# Substitutions in a nanobody designed against a Dabb family protein

The target was a Dabb family protein from Fodinicola.

Target sequence: MIMHVVTFTWRPDASEDQIRALTKELATLPSKIPALRSYHFGPDLRLRDGNADFAVAAVVDDADGVRGYLEHPAHVELVKNFVQPIVAGRNAVQMAIAD

Starting nanobody, numbered sequentially along the chain: QVQLQESGGGLVQAGGSLRLSCAASGSNSKITAMGWYRQAPGKQREFVAISALWSLFLAGSVKGRFTISRDNAKNTVYLQMNSLEPEDTAVYYCNVDAGSKEYWGQGTQVTVSA

Predicted starting complex, target first:
Amino acid sequence: MIMHVVTFTWRPDASEDQIRALTKELATLPSKIPALRSYHFGPDLRLRDGNADFAVAAVVDDADGVRGYLEHPAHVELVKNFVQPIVAGRNAVQMAIAD
Amino acid sequence: QVQLQESGGGLVQAGGSLRLSCAASGSNSKITAMGWYRQAPGKQREFVAISALWSLFLAGSVKGRFTISRDNAKNTVYLQMNSLEPEDTAVYYCNVDAGSKEYWGQGTQVTVSA
């Protein structure tokens, strides 16, 4: 299986309300996107200096599953409406995990 | 339609603790988020905490003092409120998202005396 991990850094003007709205919208994706085997997300806990602000971890079966997640209309609209307005930085890793 | 049953409010001295609960029933659609807002007299309703699936999100003003948890088998959300102060006095409302609709409880009064 593949775990797709994304971290975000927010713009300084990102509000708590905007981050909450993003979090609620992410919660709707597992029921809409068949490729998702598991889905976890949330703000950083600030346990260490230098951490990003927010993470998303998606588990899919294979590379087609990564595409089926990232290119799904629900994901595309979510990124446009809820991520793009507040994001300053993004990093991503796609790693192999045991079945 | 979704019905919400709130409990756990009351009167407590500053520094004390309370645990609120809210059970959701009657939903034909998947519940995607459950949480709490509060409204003090003469103020706007403000966000307290949410469980969006497994993701926990707390307002900055209550971080470190409140915790939120969820029992998905019972469709129940809990707010553990510790180190309560008089400024936490408010009506606390359960809030649930199900099927792209938002539902509100009737509210439960929390009063923190000095």

All structures and binding effects here were computed rather than measured, and only experiments could confirm them.

## Step 1: Ser55→Gly + Leu56→Phe

Both substitutions were in the nanobody's CDR2. Ser55 lay against target Phe41 and hydrogen-bonded to its backbone, while Leu56 only grazed target Pro43.

The pair underperformed the parent badly in silico and was dropped. The variant could not be placed reliably on the target, so its contacts were unknown. Glycine may have loosened the loop, or phenylalanine may have crowded it.

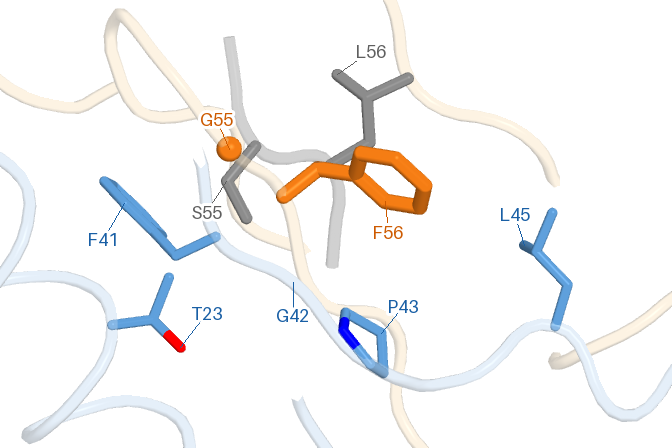
Ser55→Gly + Leu56→Phe near target Phe41 and Pro43, with old side chains in gray, new ones in orange and target residues in blue. Here and below, any dashes link polar atoms that lie close in one sampled model; the text follows the consensus of the predictions, so the two can differ.

## Step 2: Asp97→Tyr

Asp97, in the binder's CDR3, formed a salt bridge with Lys24 on a target helix, as did binder Glu102.

Tyrosine was predicted to bind much more weakly, and Asp97 stayed. No dependable binding geometry emerged. A bulky neutral ring cannot supply a countercharge for lysine, which probably contributed to the loss.

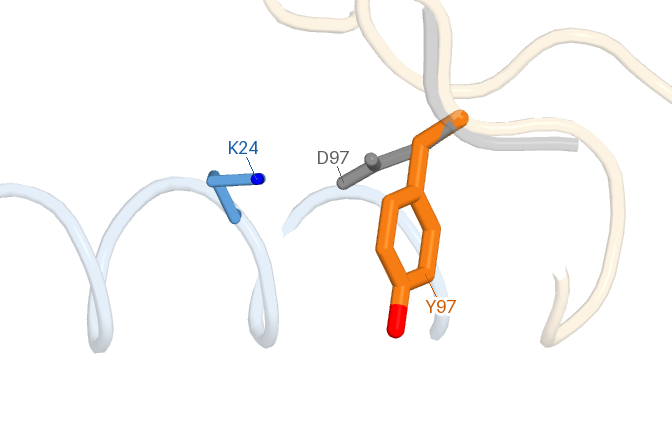
Asp97→Tyr beside target Lys24, with the variant overlaid on the parent's pose.

## Step 3: Thr32→Ile + Ser55→Asp

Thr32 in CDR1 rested on target Ala27 and Thr28. Ser55 held its hydrogen bond to the backbone of target Phe41.

This combination came out far behind in the prediction, with no trustworthy pose, and was discarded. Isoleucine removed a hydroxyl and added bulk against the helix, while aspartate put a charge where it might have been partly buried. Either could have been responsible.

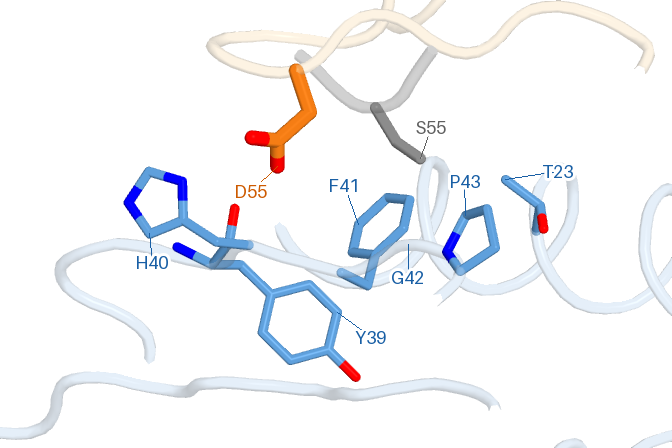
Ser55→Asp near target Tyr39, His40 and Phe41.

## Step 4: Asp97→Ser

Here the binder's salt-bridge partner for target Lys24 was exchanged for a small, uncharged polar residue.

The substitution was expected to hurt, though less than tyrosine, and the parent was retained. Ser97 made only glancing contact with Lys24. Since serine was unlikely to clash, the lost charge pairing was the simplest explanation, and Glu102 apparently could not compensate.

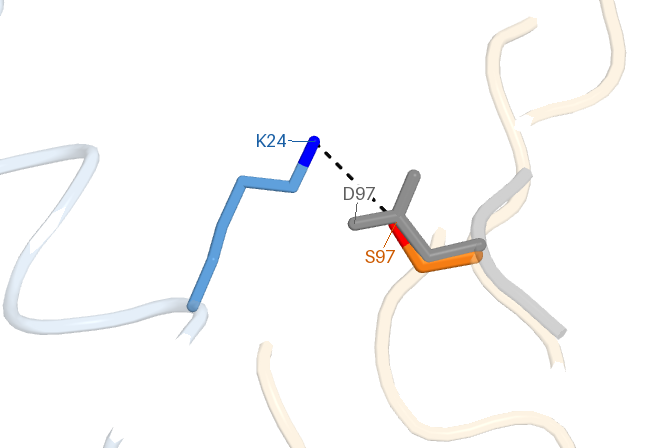
Asp97→Ser next to target Lys24.

## Step 5: Leu53→Gly + Phe57→Arg

In CDR2, Leu53 covered target Ala27 and Pro30. Phe57 sat against target Glu16, Ile19, Arg20 and Pro43.

The variant underperformed by a wide margin in silico and was set aside. Its position on the target was uncertain. Both substitutions removed hydrophobic surface, and arginine also brought a positive charge near target Arg20, but their individual costs could not be separated.

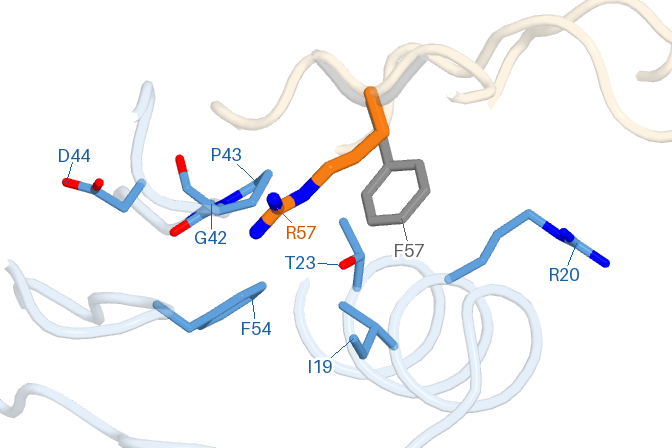
Phe57→Arg near target Ile19, Arg20 and Pro43, with the variant superimposed on the parent's pose.

## Step 6: Ser55→Val + Phe57→Asn

This step replaced the binder's serine beside target Phe41, along with the ring that lay between target Arg20 and Pro43.

Much weaker binding was predicted, so neither substitution was kept. No convincing complex was obtained. Branched valine may have been too wide for position 55, and polar asparagine may have been a poor match for the nonpolar surfaces around position 57.

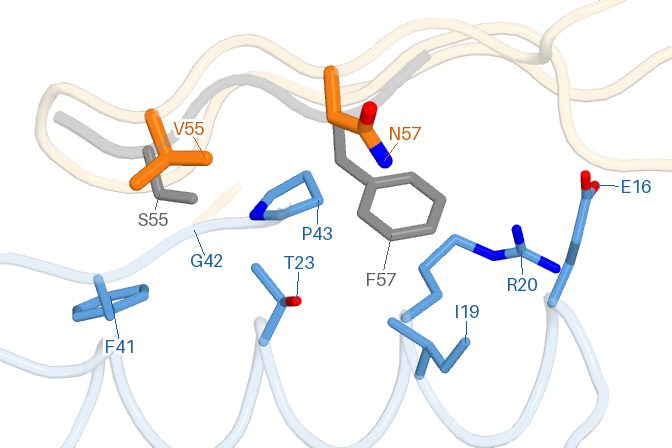
Ser55→Val + Phe57→Asn near target Arg20, Thr23, Phe41 and Pro43.

## Step 7: Ala59→Tyr + Asp97→Gln

Ala59 in CDR2 just brushed target Glu16, and Asp97 was paired with target Lys24.

Together the substitutions were expected to hurt severely, and the parent stood. The prediction gave no reliable arrangement of the two proteins. Glutamine can form hydrogen bonds but has no charge, and tyrosine added considerable bulk at the edge of the interface. This step alone could not apportion the loss.

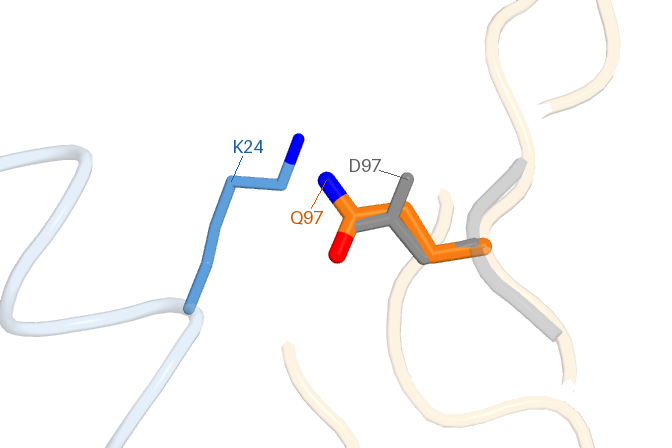
Asp97→Gln beside target Lys24, with the variant laid over the parent's pose.

## Step 8: Asp97→Gln

The same replacement of the aspartate facing target Lys24 was now made with binder Ala59 left intact.

It came out behind in the prediction and was not adopted. The pose again remained uncertain, but the deficit was smaller than in step 7, suggesting that Tyr59 had added a cost of its own. With both serine and glutamine falling short, polarity alone seemed insufficient at position 97.

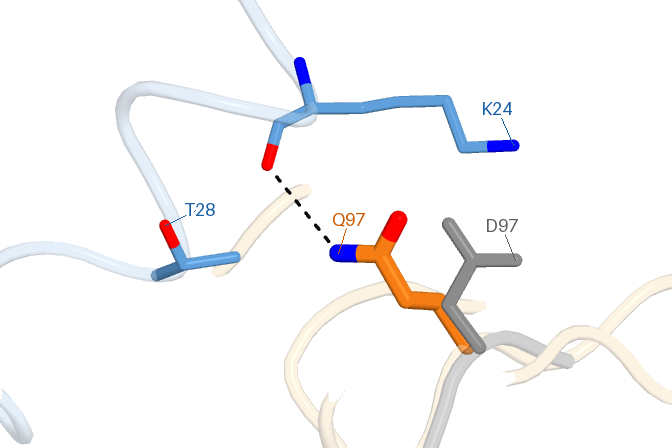
Asp97→Gln near target Lys24 and Thr28.

## Step 9: Ala52→Val

The methyl group of Ala52, in CDR2, sat against target Thr23.

Valine underperformed heavily in silico, leaving the parent unchanged. There was no credible pose to inspect. Because this was a single, fairly conservative substitution, the result suggested a tight fit against the helix, with little room for a branched side chain.

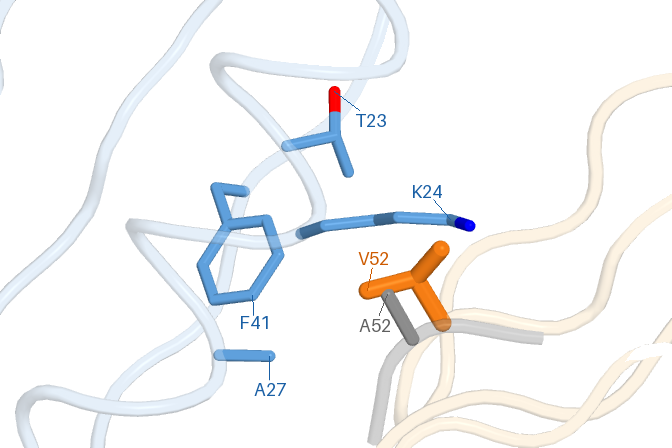
Ala52→Val near target Thr23, Lys24, Ala27 and Phe41.

## Step 10: Thr32→Leu + Ile50→Val

Binder Thr32 contacted target Ala27 and Thr28, while Ile50 in CDR2 leaned on target Lys24.

The pair was predicted to bind far more weakly and was rejected. Its binding geometry was unresolved. Leucine may have crowded the helix, or the shorter valine may have lost contact with the aliphatic part of the lysine.

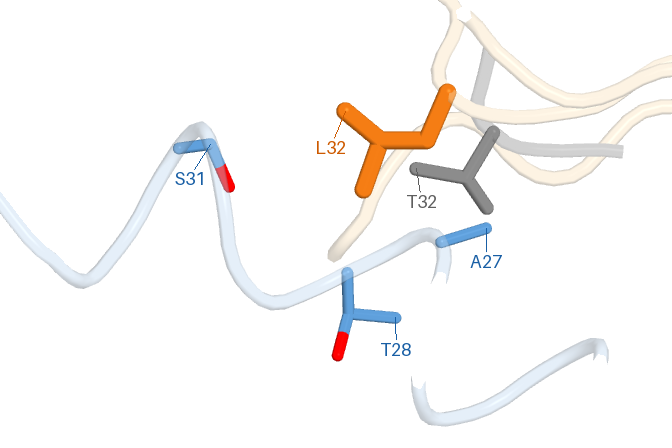
Thr32→Leu near target Ala27, Thr28 and Ser31.

## Step 11: Phe57→Leu

The binder's Phe57, touching target Glu16, Ile19, Arg20 and Pro43, was exchanged for a smaller aliphatic residue.

This variant outperformed the parent in silico and became the new parent. Leu57 kept the contacts with Arg20 and Pro43, gave up Glu16 and Ile19, and gained target Thr23. Leucine probably fitted better between the helix and Pro43 while preserving the hydrophobic character that arginine and asparagine lacked.

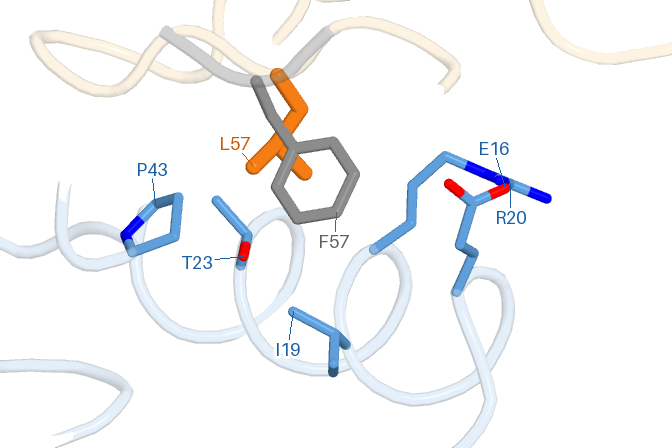
Phe57→Leu among target Glu16, Ile19, Arg20, Thr23 and Pro43.

## Step 12: Ile50→Gly + Asp97→Gly

In the Leu57 parent, Ile50 lay against target Arg20 and Lys24, and Asp97 still formed its salt bridge with Lys24.

Removing both side chains put the variant far behind in the prediction, and it went no further. It could not be docked with any certainty. Lys24 would have lost nonpolar packing and a charge partner at once, and the glycines may also have made the nanobody less rigid.

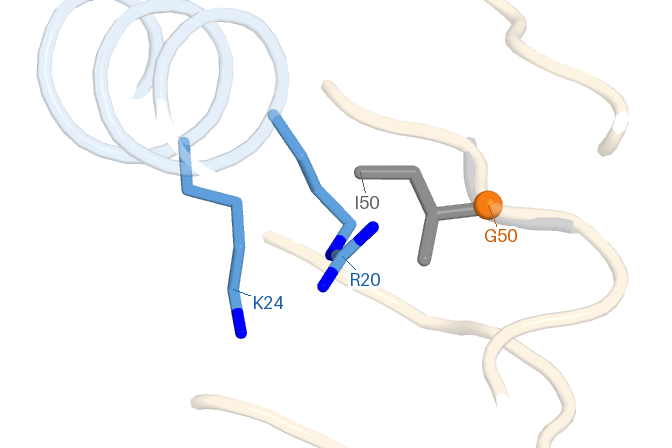
Ile50→Gly near target Arg20 and Lys24, with the variant overlaid on the parent's pose.

## Step 13: Ser55→Leu

Binder Ser55, still nestled against target Phe41 and bonded to its backbone, was this time changed alone.

Leucine was expected to hurt greatly, so serine remained. No reliable pose was found. Although leucine often pairs well with an aromatic ring, a site this close to the target's backbone probably had no space for it.

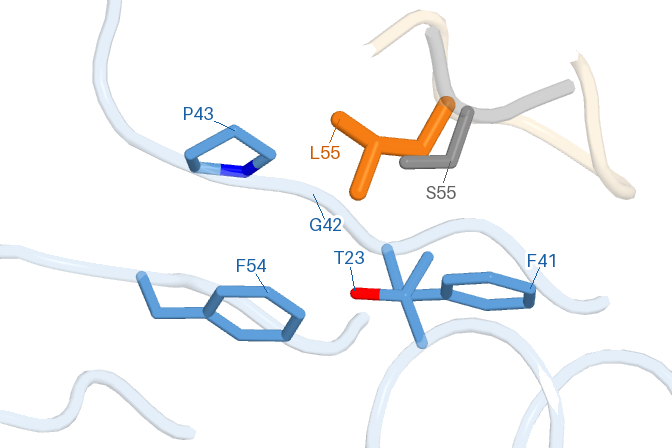
Ser55→Leu near target Thr23, Phe41 and Pro43, with the variant superimposed on the parent's pose.

## Step 14: Ser55→Asn + Leu57→Phe

Asparagine replaced the binder's serine at target Phe41. Leu57, which touched target Arg20, Thr23 and Pro43, reverted to phenylalanine.

The prediction was for much weaker binding than the parent, and both substitutions were dropped. The complex was again poorly defined. The reversion undid the gain of step 11, but the starting design had kept a defined interface with Phe57. Asparagine therefore probably contributed too, perhaps because it was too large despite its ability to hydrogen-bond.

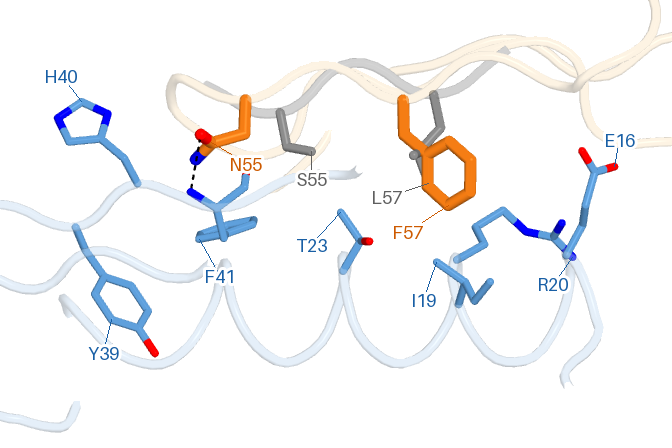
Ser55→Asn + Leu57→Phe near target Arg20, Thr23, His40 and Phe41.

## Step 15: Leu58→Tyr

Leu58 belonged to the binder's CDR2 but had no consistent contact with the target.

Tyrosine came out ahead in the prediction and was carried forward alongside Leu57. Tyr58 made no lasting target contact either, so the contacts did not explain the gain. An indirect effect on the loop's shape was possible.

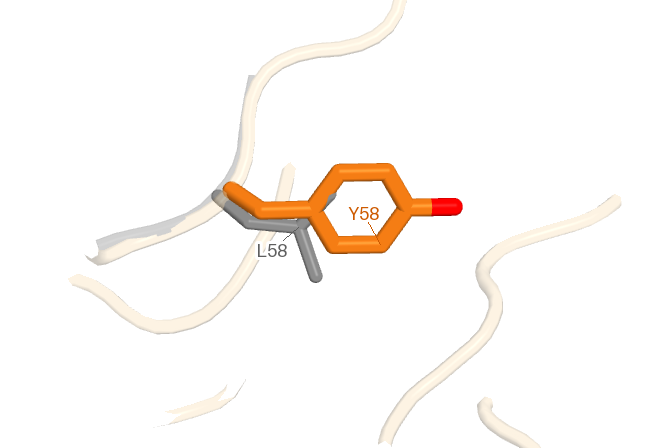
Leu58→Tyr, with no target residue close enough to be drawn.

## Step 16: Trp54→Asp + Ser55→Ala

In CDR2, Trp54 rested against His40 on a target strand. Next to it, Ser55 contacted target Phe41 and hydrogen-bonded to its backbone.

The pair was predicted to bind more tightly than the parent, and both substitutions were kept. Asp54 formed a hydrogen bond with His40, while Ala55 stayed against Phe41 without the serine's hydrogen bond. That bond was thus dispensable in this combination, which suggested that size mattered more than polarity at position 55. Neither substitution was tested alone, so the gain could be credited only to the pair.

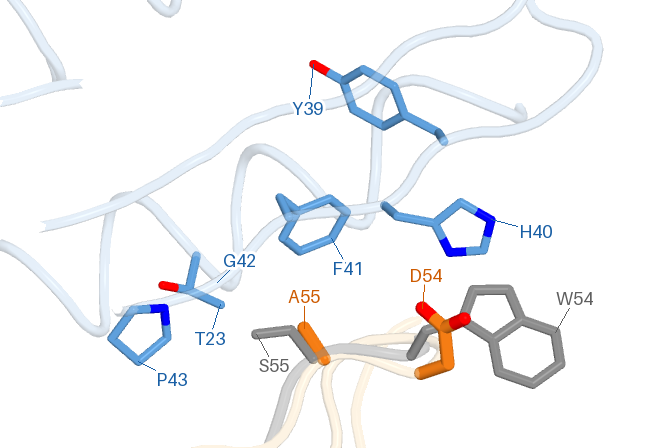
Trp54→Asp + Ser55→Ala beside target Tyr39, His40 and Phe41.

## The resulting design

The best design overall carried Trp54→Asp + Ser55→Ala + Phe57→Leu + Leu58→Tyr, all in CDR2. It outperformed the starting nanobody by a large margin in silico, and its interface was predicted with confidence.

Final sequence: QVQLQESGGGLVQAGGSLRLSCAASGSNSKITAMGWYRQAPGKQREFVAISALDALLYAGSVKGRFTISRDNAKNTVYLQMNSLEPEDTAVYYCNVDAGSKEYWGQGTQVTVSA

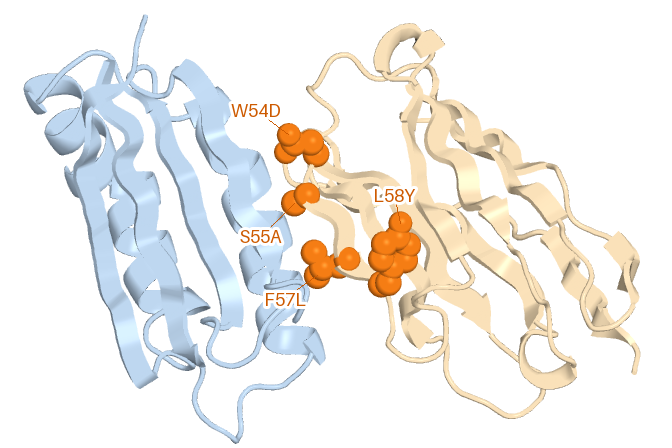
The whole final complex, with the target in pale blue, the binder in pale orange and the side chains that differ from the start as orange spheres.

## What the predictions favored against this target

Along the target's helical face, the predictions favored a negative charge at binder position 97, opposite Lys24. Every neutral replacement tried there fell behind. Binder Glu102 also paired with Lys24, and framework residues Tyr37 and Phe47 met target Arg20 through a hydrogen bond and packing respectively, though none of these was varied.

The nonpolar contacts appeared to depend on close fit. Binder position 52 favored alanine over valine against target Thr23, and position 57 favored leucine over phenylalanine among target Arg20, Thr23 and Pro43. The best design also retained Thr32 on target Ala27 and Thr28, Ile50 on Lys24, and Leu53 on Ala27, Pro30 and Phe41. Those binder residues were changed only in pairs, so their individual requirements were less certain.

At the target's strand, the favored combination was Asp54 hydrogen-bonded to His40 with a small Ala55 against Phe41. Tyr58 was also favored, without any evident interface role.

The predictions argued against neutralizing position 97 and against enlarging positions 52 or 55. More tentatively, since the evidence came from paired substitutions, they disfavored polar or charged residues at 57, larger hydrophobic residues at 32, tyrosine at 59, and glycine in place of side chains that contacted the target.